Q: The target is an ImmA/IrrE family metallo-endopeptidase from Weissella, possibly just one domain of it: MNETLIVGGTPYEVIEVEVIDNDPMIWGQTVYEKHQLLIKQGLDDVRKRQTIIHELLHAIFFESGYAEHEEEMVNRLGITLSAIKLVKENDTPETGMSDSELISFGF

The starting antibody Fv, its heavy (H:) and light (L:) chains each numbered sequentially, is: VH: EVQLVESGGGLMRPGGSLKLSCAASGFTFSSSYMSWVRQTPEKRLEWVAYISDSGGSTYYADTEKGRFTISRDNAKNTLYLQLSSLKIEDTAMYYCVRGADFSSGAQYWGQGTSVTVSS VL: DIKMTQSPSSMYASLGERVTFTCKASQDIYESLSWFQQRPGKSPKTLIYRTDYLVDGVPSRFSGSGSGQDYSLTISSLEYEDMGVYFCLQAFSLPYTFGGGTKLELK

Predicted complex (target, then binder):
């Protein structure tokens, strides 16, 4: 079952495939004209999430009118975005939790 | 299979100009970010230039050079490097390279084309 | 610019030995590191990408590891064909930069 991400009102389908562009070492690809985020099968959960966020950023730039954007910028933004945490200001945790909560994208 | 074939190298005098070409096949060239990397006679590897998939964004390792221009023709699956005002220090083997980012996998290297600048 | 430091510049080892190459970055490169082998008279060949992913067709005796600023390439049992120069590359931040290389020779 494929998942859909609505990017600026445009639905993008997240599709897991065995191989991208006949190169098994490619992890992800954004196909703008088909509104697809292709993700290589078999990635562990952490790398799959990072890859989805990376390809999502390409779609976000494109749908926001930045059809030209640099891969190095997308890579660095994707790393930062993957690590975003929601930090609660208070209070007395009953379990002794010490870390901030991470925002999950549900991928 | 990814194939990158460089050409256009040669023996030049200082001040000359040369245009290198890289013919690409075996992958979707228009969706790939591309680079030129050179290897000096001392065997040091130096990244020279980078170009986005559309050609709209370029980056050069030494902006003071102003002498090199990277470009691409996506209809011909060809990457270019224009070398101008050549110096002896530009003597190197020049490689066309695909990849090297988070999602595009491993770097693929061409066979190289030799540029020699001597007086 | 991110400086990549490889040491030593030369290494001698016997067939069957375990050999480890090291590469240190001047800042965190978030595992965006590749390893290349260059045999005499040949172009570089990618062995490992993204720190620990083996390129298809590269023998399984090669492996990579590391995080942050410190990365390693290991040959579990040296074979005759492994002679050459080994380079690392960071591909996190432009300009992308290479280590100075380590030459591997037989004792």

A: All structures and binding changes here are computed, not measured.

Q: What does H:R98F/H:S103H/L:V55T do in round one?

A: It is predicted to be damaging. Originally, H:Arg98 forms a salt bridge with target Asp23, H:Ser103 hydrogen-bonds to target Trp27, His54 and Glu55, and L:Val55 rests against target Met25. The variant cannot be placed reliably, and no single substitution can be blamed.

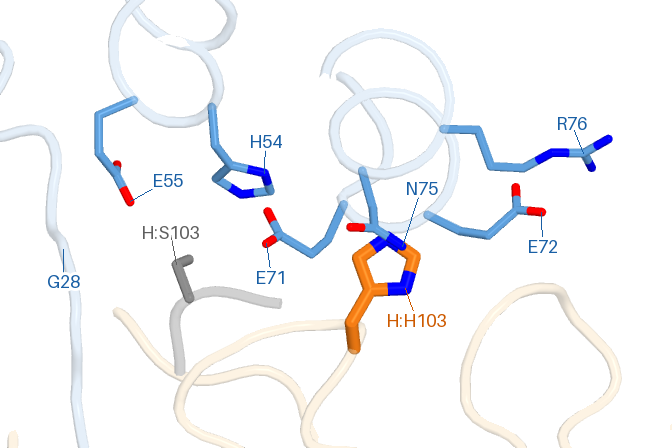
H:S103H overlaid on the earlier pose near target His54 and Glu55, with the old side chain gray, the new orange and target residues blue. Here and below, any dashes link polar atoms that lie close in one sampled model; only those that persist from model to model count as bonds in the text.

Q: And H:S103V alone, in CDR-H3?

A: This scores below the starting design, and its pose is uncertain. Valine lacks the hydroxyl that serine offers target His54 and Glu55, which probably matters in this arrangement of the loop.

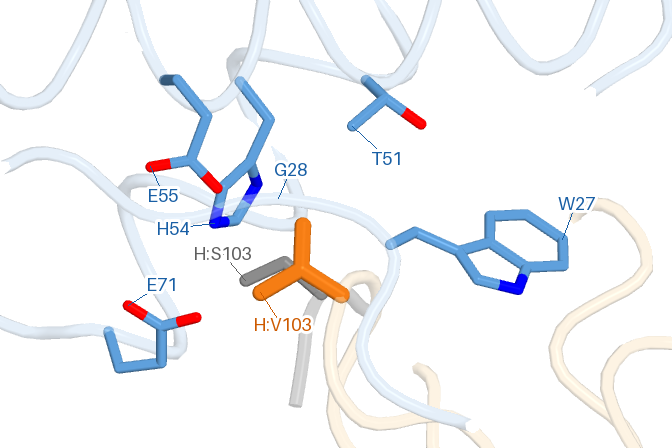
H:S103V near target Trp27, His54 and Glu55.

Q: How does H:S31R/H:Y33E/L:L94R fare?

A: The modelled interaction gets stronger, and all three are carried forward. In CDR-H1, H:Ser31 only grazes target Gln29, whereas arginine lies against it and pairs with target Glu33. H:Glu33 keeps the tyrosine's contact with target Glu71. In CDR-L3, L:Arg94 adds salt bridges with target Glu70 and Glu72 to leucine's simple contact. Positive charges facing acidic residues plausibly explain the gain.

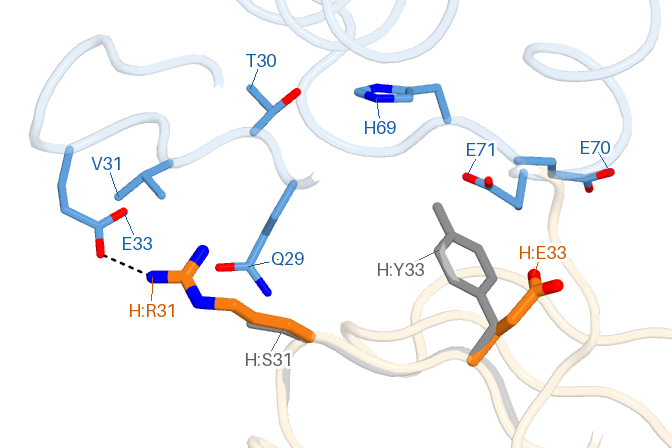
H:S31R and H:Y33E near target Gln29, Glu33 and Glu71.

Q: What about H:G99R/H:Q107Y/L:R50K on top of those?

A: The combination is predicted to be advantageous and is kept. In CDR-L2, L:Arg50 by now only brushes target Asn75, while lysine settles against target Trp27 and Arg47. H:Arg99 gains marginal contact with target Glu71, and H:107 stays uninvolved. Meanwhile H:Asp101 leaves Glu71 and hydrogen-bonds to the Trp27 backbone, and H:Phe102 loses target Gln50. Relieved charge repulsion in a shifted CDR-H3 may contribute.

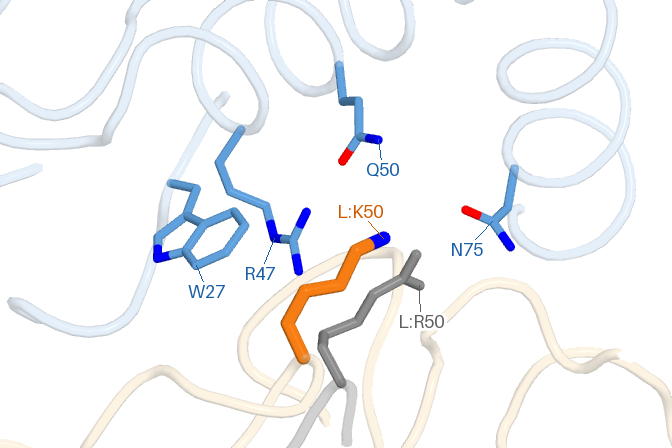
L:R50K near target Trp27, Arg47 and Asn75.

Q: What follows from H:R31M/H:E33H/H:Y108I?

A: It scores far below the best design so far, with no dependable pose. Methionine cannot reproduce the polar bonds from H:Arg31 to target Gln29 and Glu33. Isoleucine lacks the ring and hydroxyl that H:Tyr108, in CDR-H3, presents to target Asp23 and Met25. H:Glu33 has no stable contact to lose. Their separate effects are unknown.

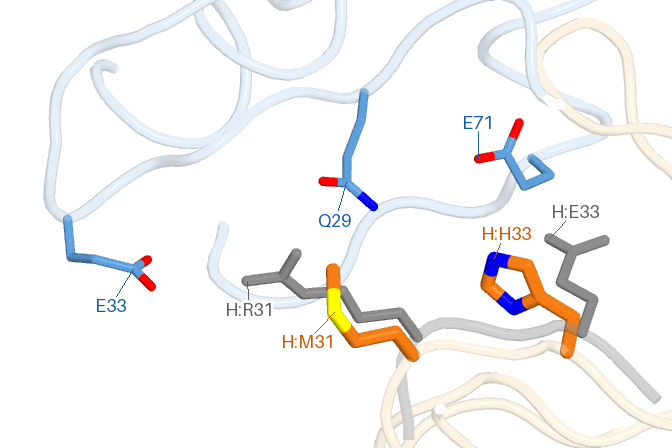
H:R31M and H:E33H near target Gln29, Glu33 and Glu71.

Q: What happens with L:F92Q, in CDR-L3?

A: It is predicted to be neutral, so phenylalanine stays. The ring lies against Arg76 and Ile79 on a target helix, while glutamine hydrogen-bonds to neighboring Asn75. The polar bond apparently offsets the lost packing.

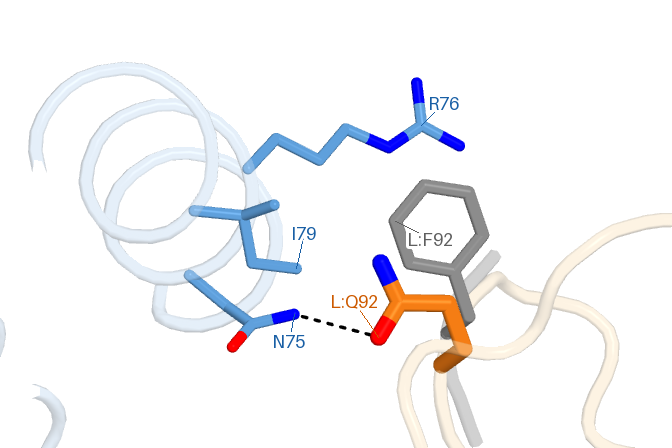
L:F92Q near target Asn75, Arg76 and Ile79.

Q: And H:R31Y/L:F92V/L:S93A?

A: The modelled interaction gets weaker. H:Tyr31 still contacts target Gln29 but loses arginine's hydrogen bond there and its salt bridge with target Glu33. L:Val92 gives up target Arg76 and Ile79 and merely skims Glu72, and L:93 is peripheral either way. The uncompensated losses at H:31 and L:92 are both plausible causes.

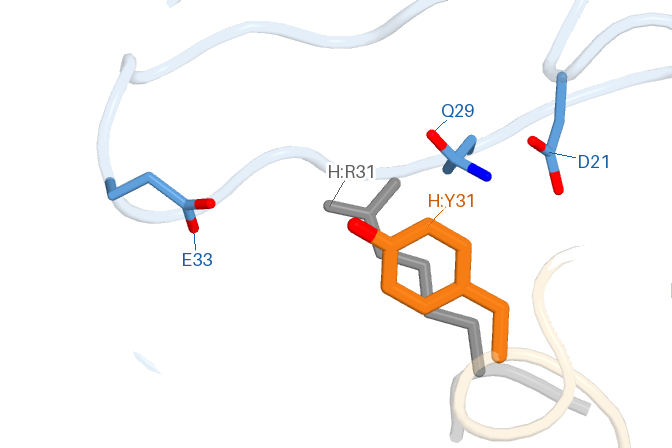
H:R31Y near target Asp21, Gln29 and Glu33.

Q: How does H:Y108F/L:Y49L/L:K50F turn out?

A: The prediction is strongly deleterious. H:Phe108 loses tyrosine's contacts with target Asp23 and Met25, and leucine at framework position L:49 loses target Met25 and Trp27. L:Phe50 leaves Trp27, contacting target Arg47, Gln50 and Ile79. Contacts gained elsewhere seem unable to repay this uncovering of the Met25–Trp27 loop, and H:Asp101 again approaches the like charge of target Glu71.

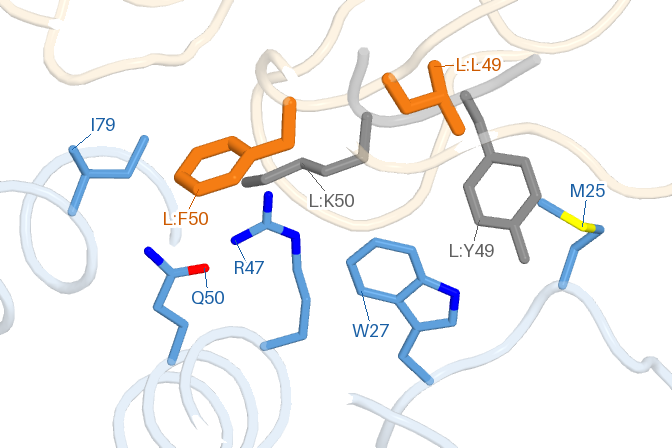
L:K50F and L:Y49L near target Met25, Trp27, Arg47, Gln50 and Ile79.

Q: What does H:Y108W do by itself?

A: It scores about level with the best design so far and is not adopted. Tryptophan loses tyrosine's hydrogen bond to target Asp23 and only just reaches Met25. Elsewhere, L:Ser93 gains a bond to target Arg76 and H:Ser54 loses one to target Glu68. The tyrosine's contacts thus appear dispensable when this is the only substitution.

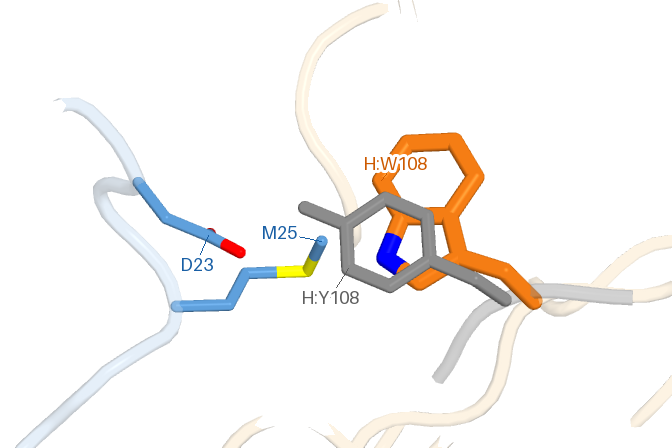
H:Y108W near target Asp23 and Met25.

Q: And L:E31L, in CDR-L1?

A: It is predicted to be tolerated, without gain, so glutamate remains. Its salt bridge with target Arg47 gives way to a faint leucine contact, and H:Ser54 again loses target Glu68. The bridge may be worth little, as is common for ion pairs exposed to water.

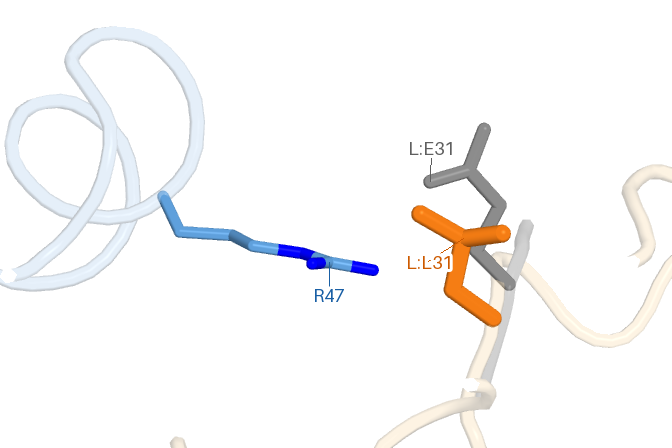
L:E31L near target Arg47.

Q: What comes of H:Y50F/L:Y49D/L:K50L?

A: The modelled interaction gets much weaker, and the binder's placement is unreliable. In CDR-H2, phenylalanine removes the hydroxyl linking H:Tyr50 to target Glu70. L:Asp49 puts a charge where a ring covered target Met25 and Trp27, and L:Leu50 replaces the lysine lying against Trp27 and Arg47. Burying that charge could be costly, though it is not tested alone.

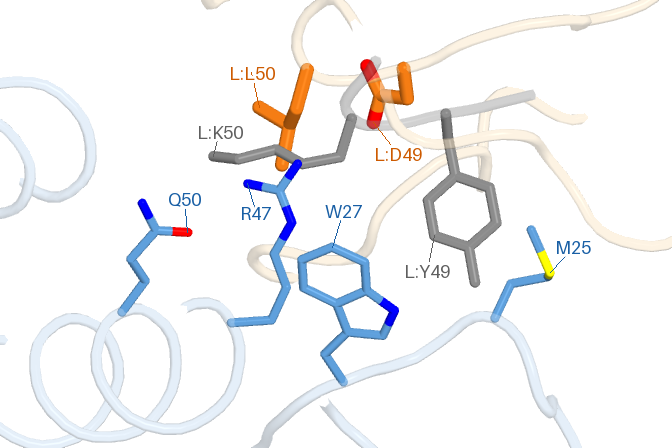
L:K50L and L:Y49D near target Met25, Trp27 and Arg47.

Q: What does H:S103V do on the best design so far?

A: Here it is predicted to be beneficial, and it is kept. Unlike in round two, H:Ser103 has no lasting target contact to sacrifice. Valine nestles against target Trp27, Gln50 and His54, and L:Ser93 gains a hydrogen bond to target Arg76. The intervening substitutions have probably repositioned CDR-H3, turning a hydrogen-bonding position into one suited to a small hydrophobic group.

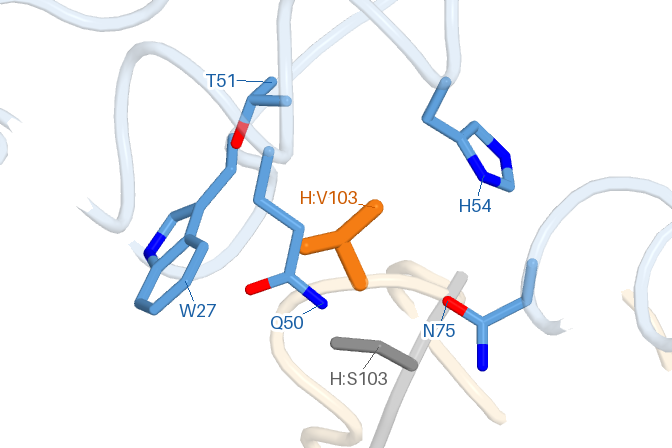
H:S103V near target Trp27, Gln50 and His54.

Q: How about H:F102L/L:K50T/L:R94Y?

A: This scores far below the best design so far. In CDR-H3, phenylalanine at H:102 contacts target Glu71 and Glu72, whereas leucine contacts His54 and Glu71. L:Thr50 keeps target Trp27 and Arg47 while shedding lysine's repulsive charge. L:Tyr94 still touches Glu72 but loses arginine's backbone hydrogen bond and both salt bridges. That loss is the likeliest cause, although it is not isolated.

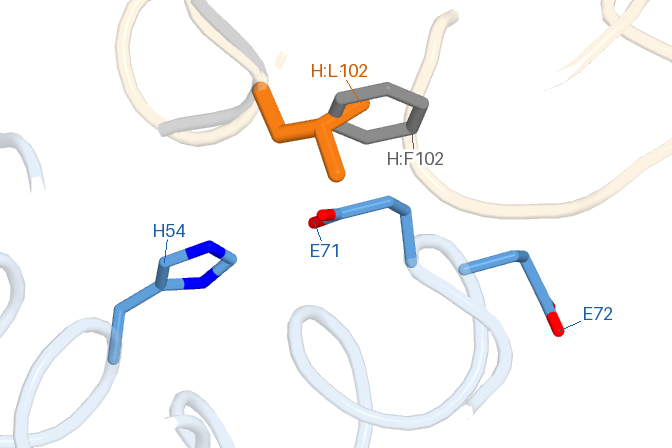
H:F102L near target His54, Glu71 and Glu72.

Q: What is the effect of L:A91G, in CDR-L3?

A: It is predicted to be advantageous and is carried forward. Neither residue holds a contact with the target, so the contacts offer no explanation. Removing the methyl group might let the loop settle differently.

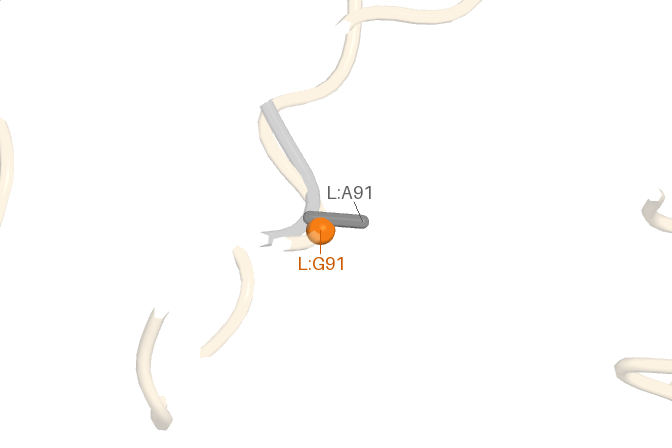
L:A91G, with no target residue close enough to draw.

Q: And L:F92E?

A: The modelled interaction is essentially unchanged, and phenylalanine is retained. Glutamate trades packing against target Arg76 and Ile79 for a salt bridge with Arg76 and a hydrogen bond to Asn75. As with glutamine, polar bonds seem able to stand in for the ring.

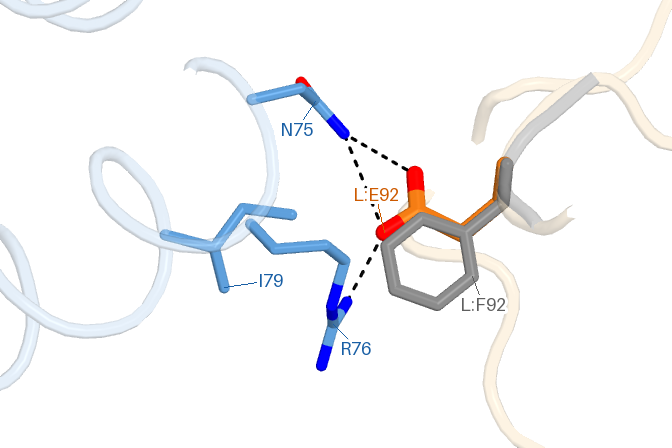
L:F92E near target Asn75, Arg76 and Ile79.

Q: Which design is best overall?

A: The one carrying H:S31R/H:Y33E/H:G99R/H:S103V/H:Q107Y/L:R50K/L:A91G/L:L94R, which scores far above the start and has a confidently predicted interface: VH: EVQLVESGGGLMRPGGSLKLSCAASGFTFSRSEMSWVRQTPEKRLEWVAYISDSGGSTYYADTEKGRFTISRDNAKNTLYLQLSSLKIEDTAMYYCVRRADFVSGAYYWGQGTSVTVSS VL: DIKMTQSPSSMYASLGERVTFTCKASQDIYESLSWFQQRPGKSPKTLIYKTDYLVDGVPSRFSGSGSGQDYSLTISSLEYEDMGVYFCLQGFSRPYTFGGGTKLELK

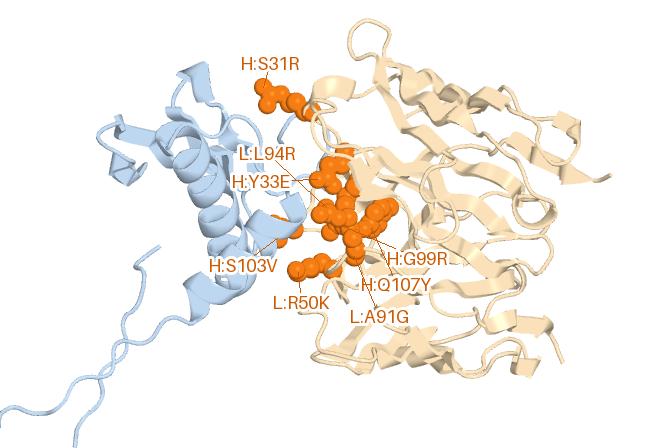
The final complex, with the target pale blue, the binder pale orange and side chains that differ from the start as orange spheres.

Q: What does this target want from a binder?

A: The predictions favor cover for the target's Met25–Trp27 loop, supplied by L:Tyr49, L:Lys50 and L:Tyr53, and positive charge facing acidic residues: L:Arg94 at target Glu70 and Glu72, and H:Arg98 at target Asp23. Arginine also appears to suit H:31, beside target Gln29, although its salt bridge is absent from the final model. Support for these choices comes from contacts and combined substitutions.

In CDR-H3, they favor H:Asp101 bonding to the target backbone and H:Phe102 against the target's helices. Single substitutions support glycine at L:91 and valine at H:103, the latter only once serine's hydrogen bonds are gone. L:92 accepts a ring or a polar partner for target Asn75, while L:31 and H:108 each tolerate a replacement.

The predictions argue against replacing L:Tyr49 and L:Lys50 together, against combinations that remove H:Arg31 or L:Arg94, and against giving up several polar bonds at once without new contacts in return.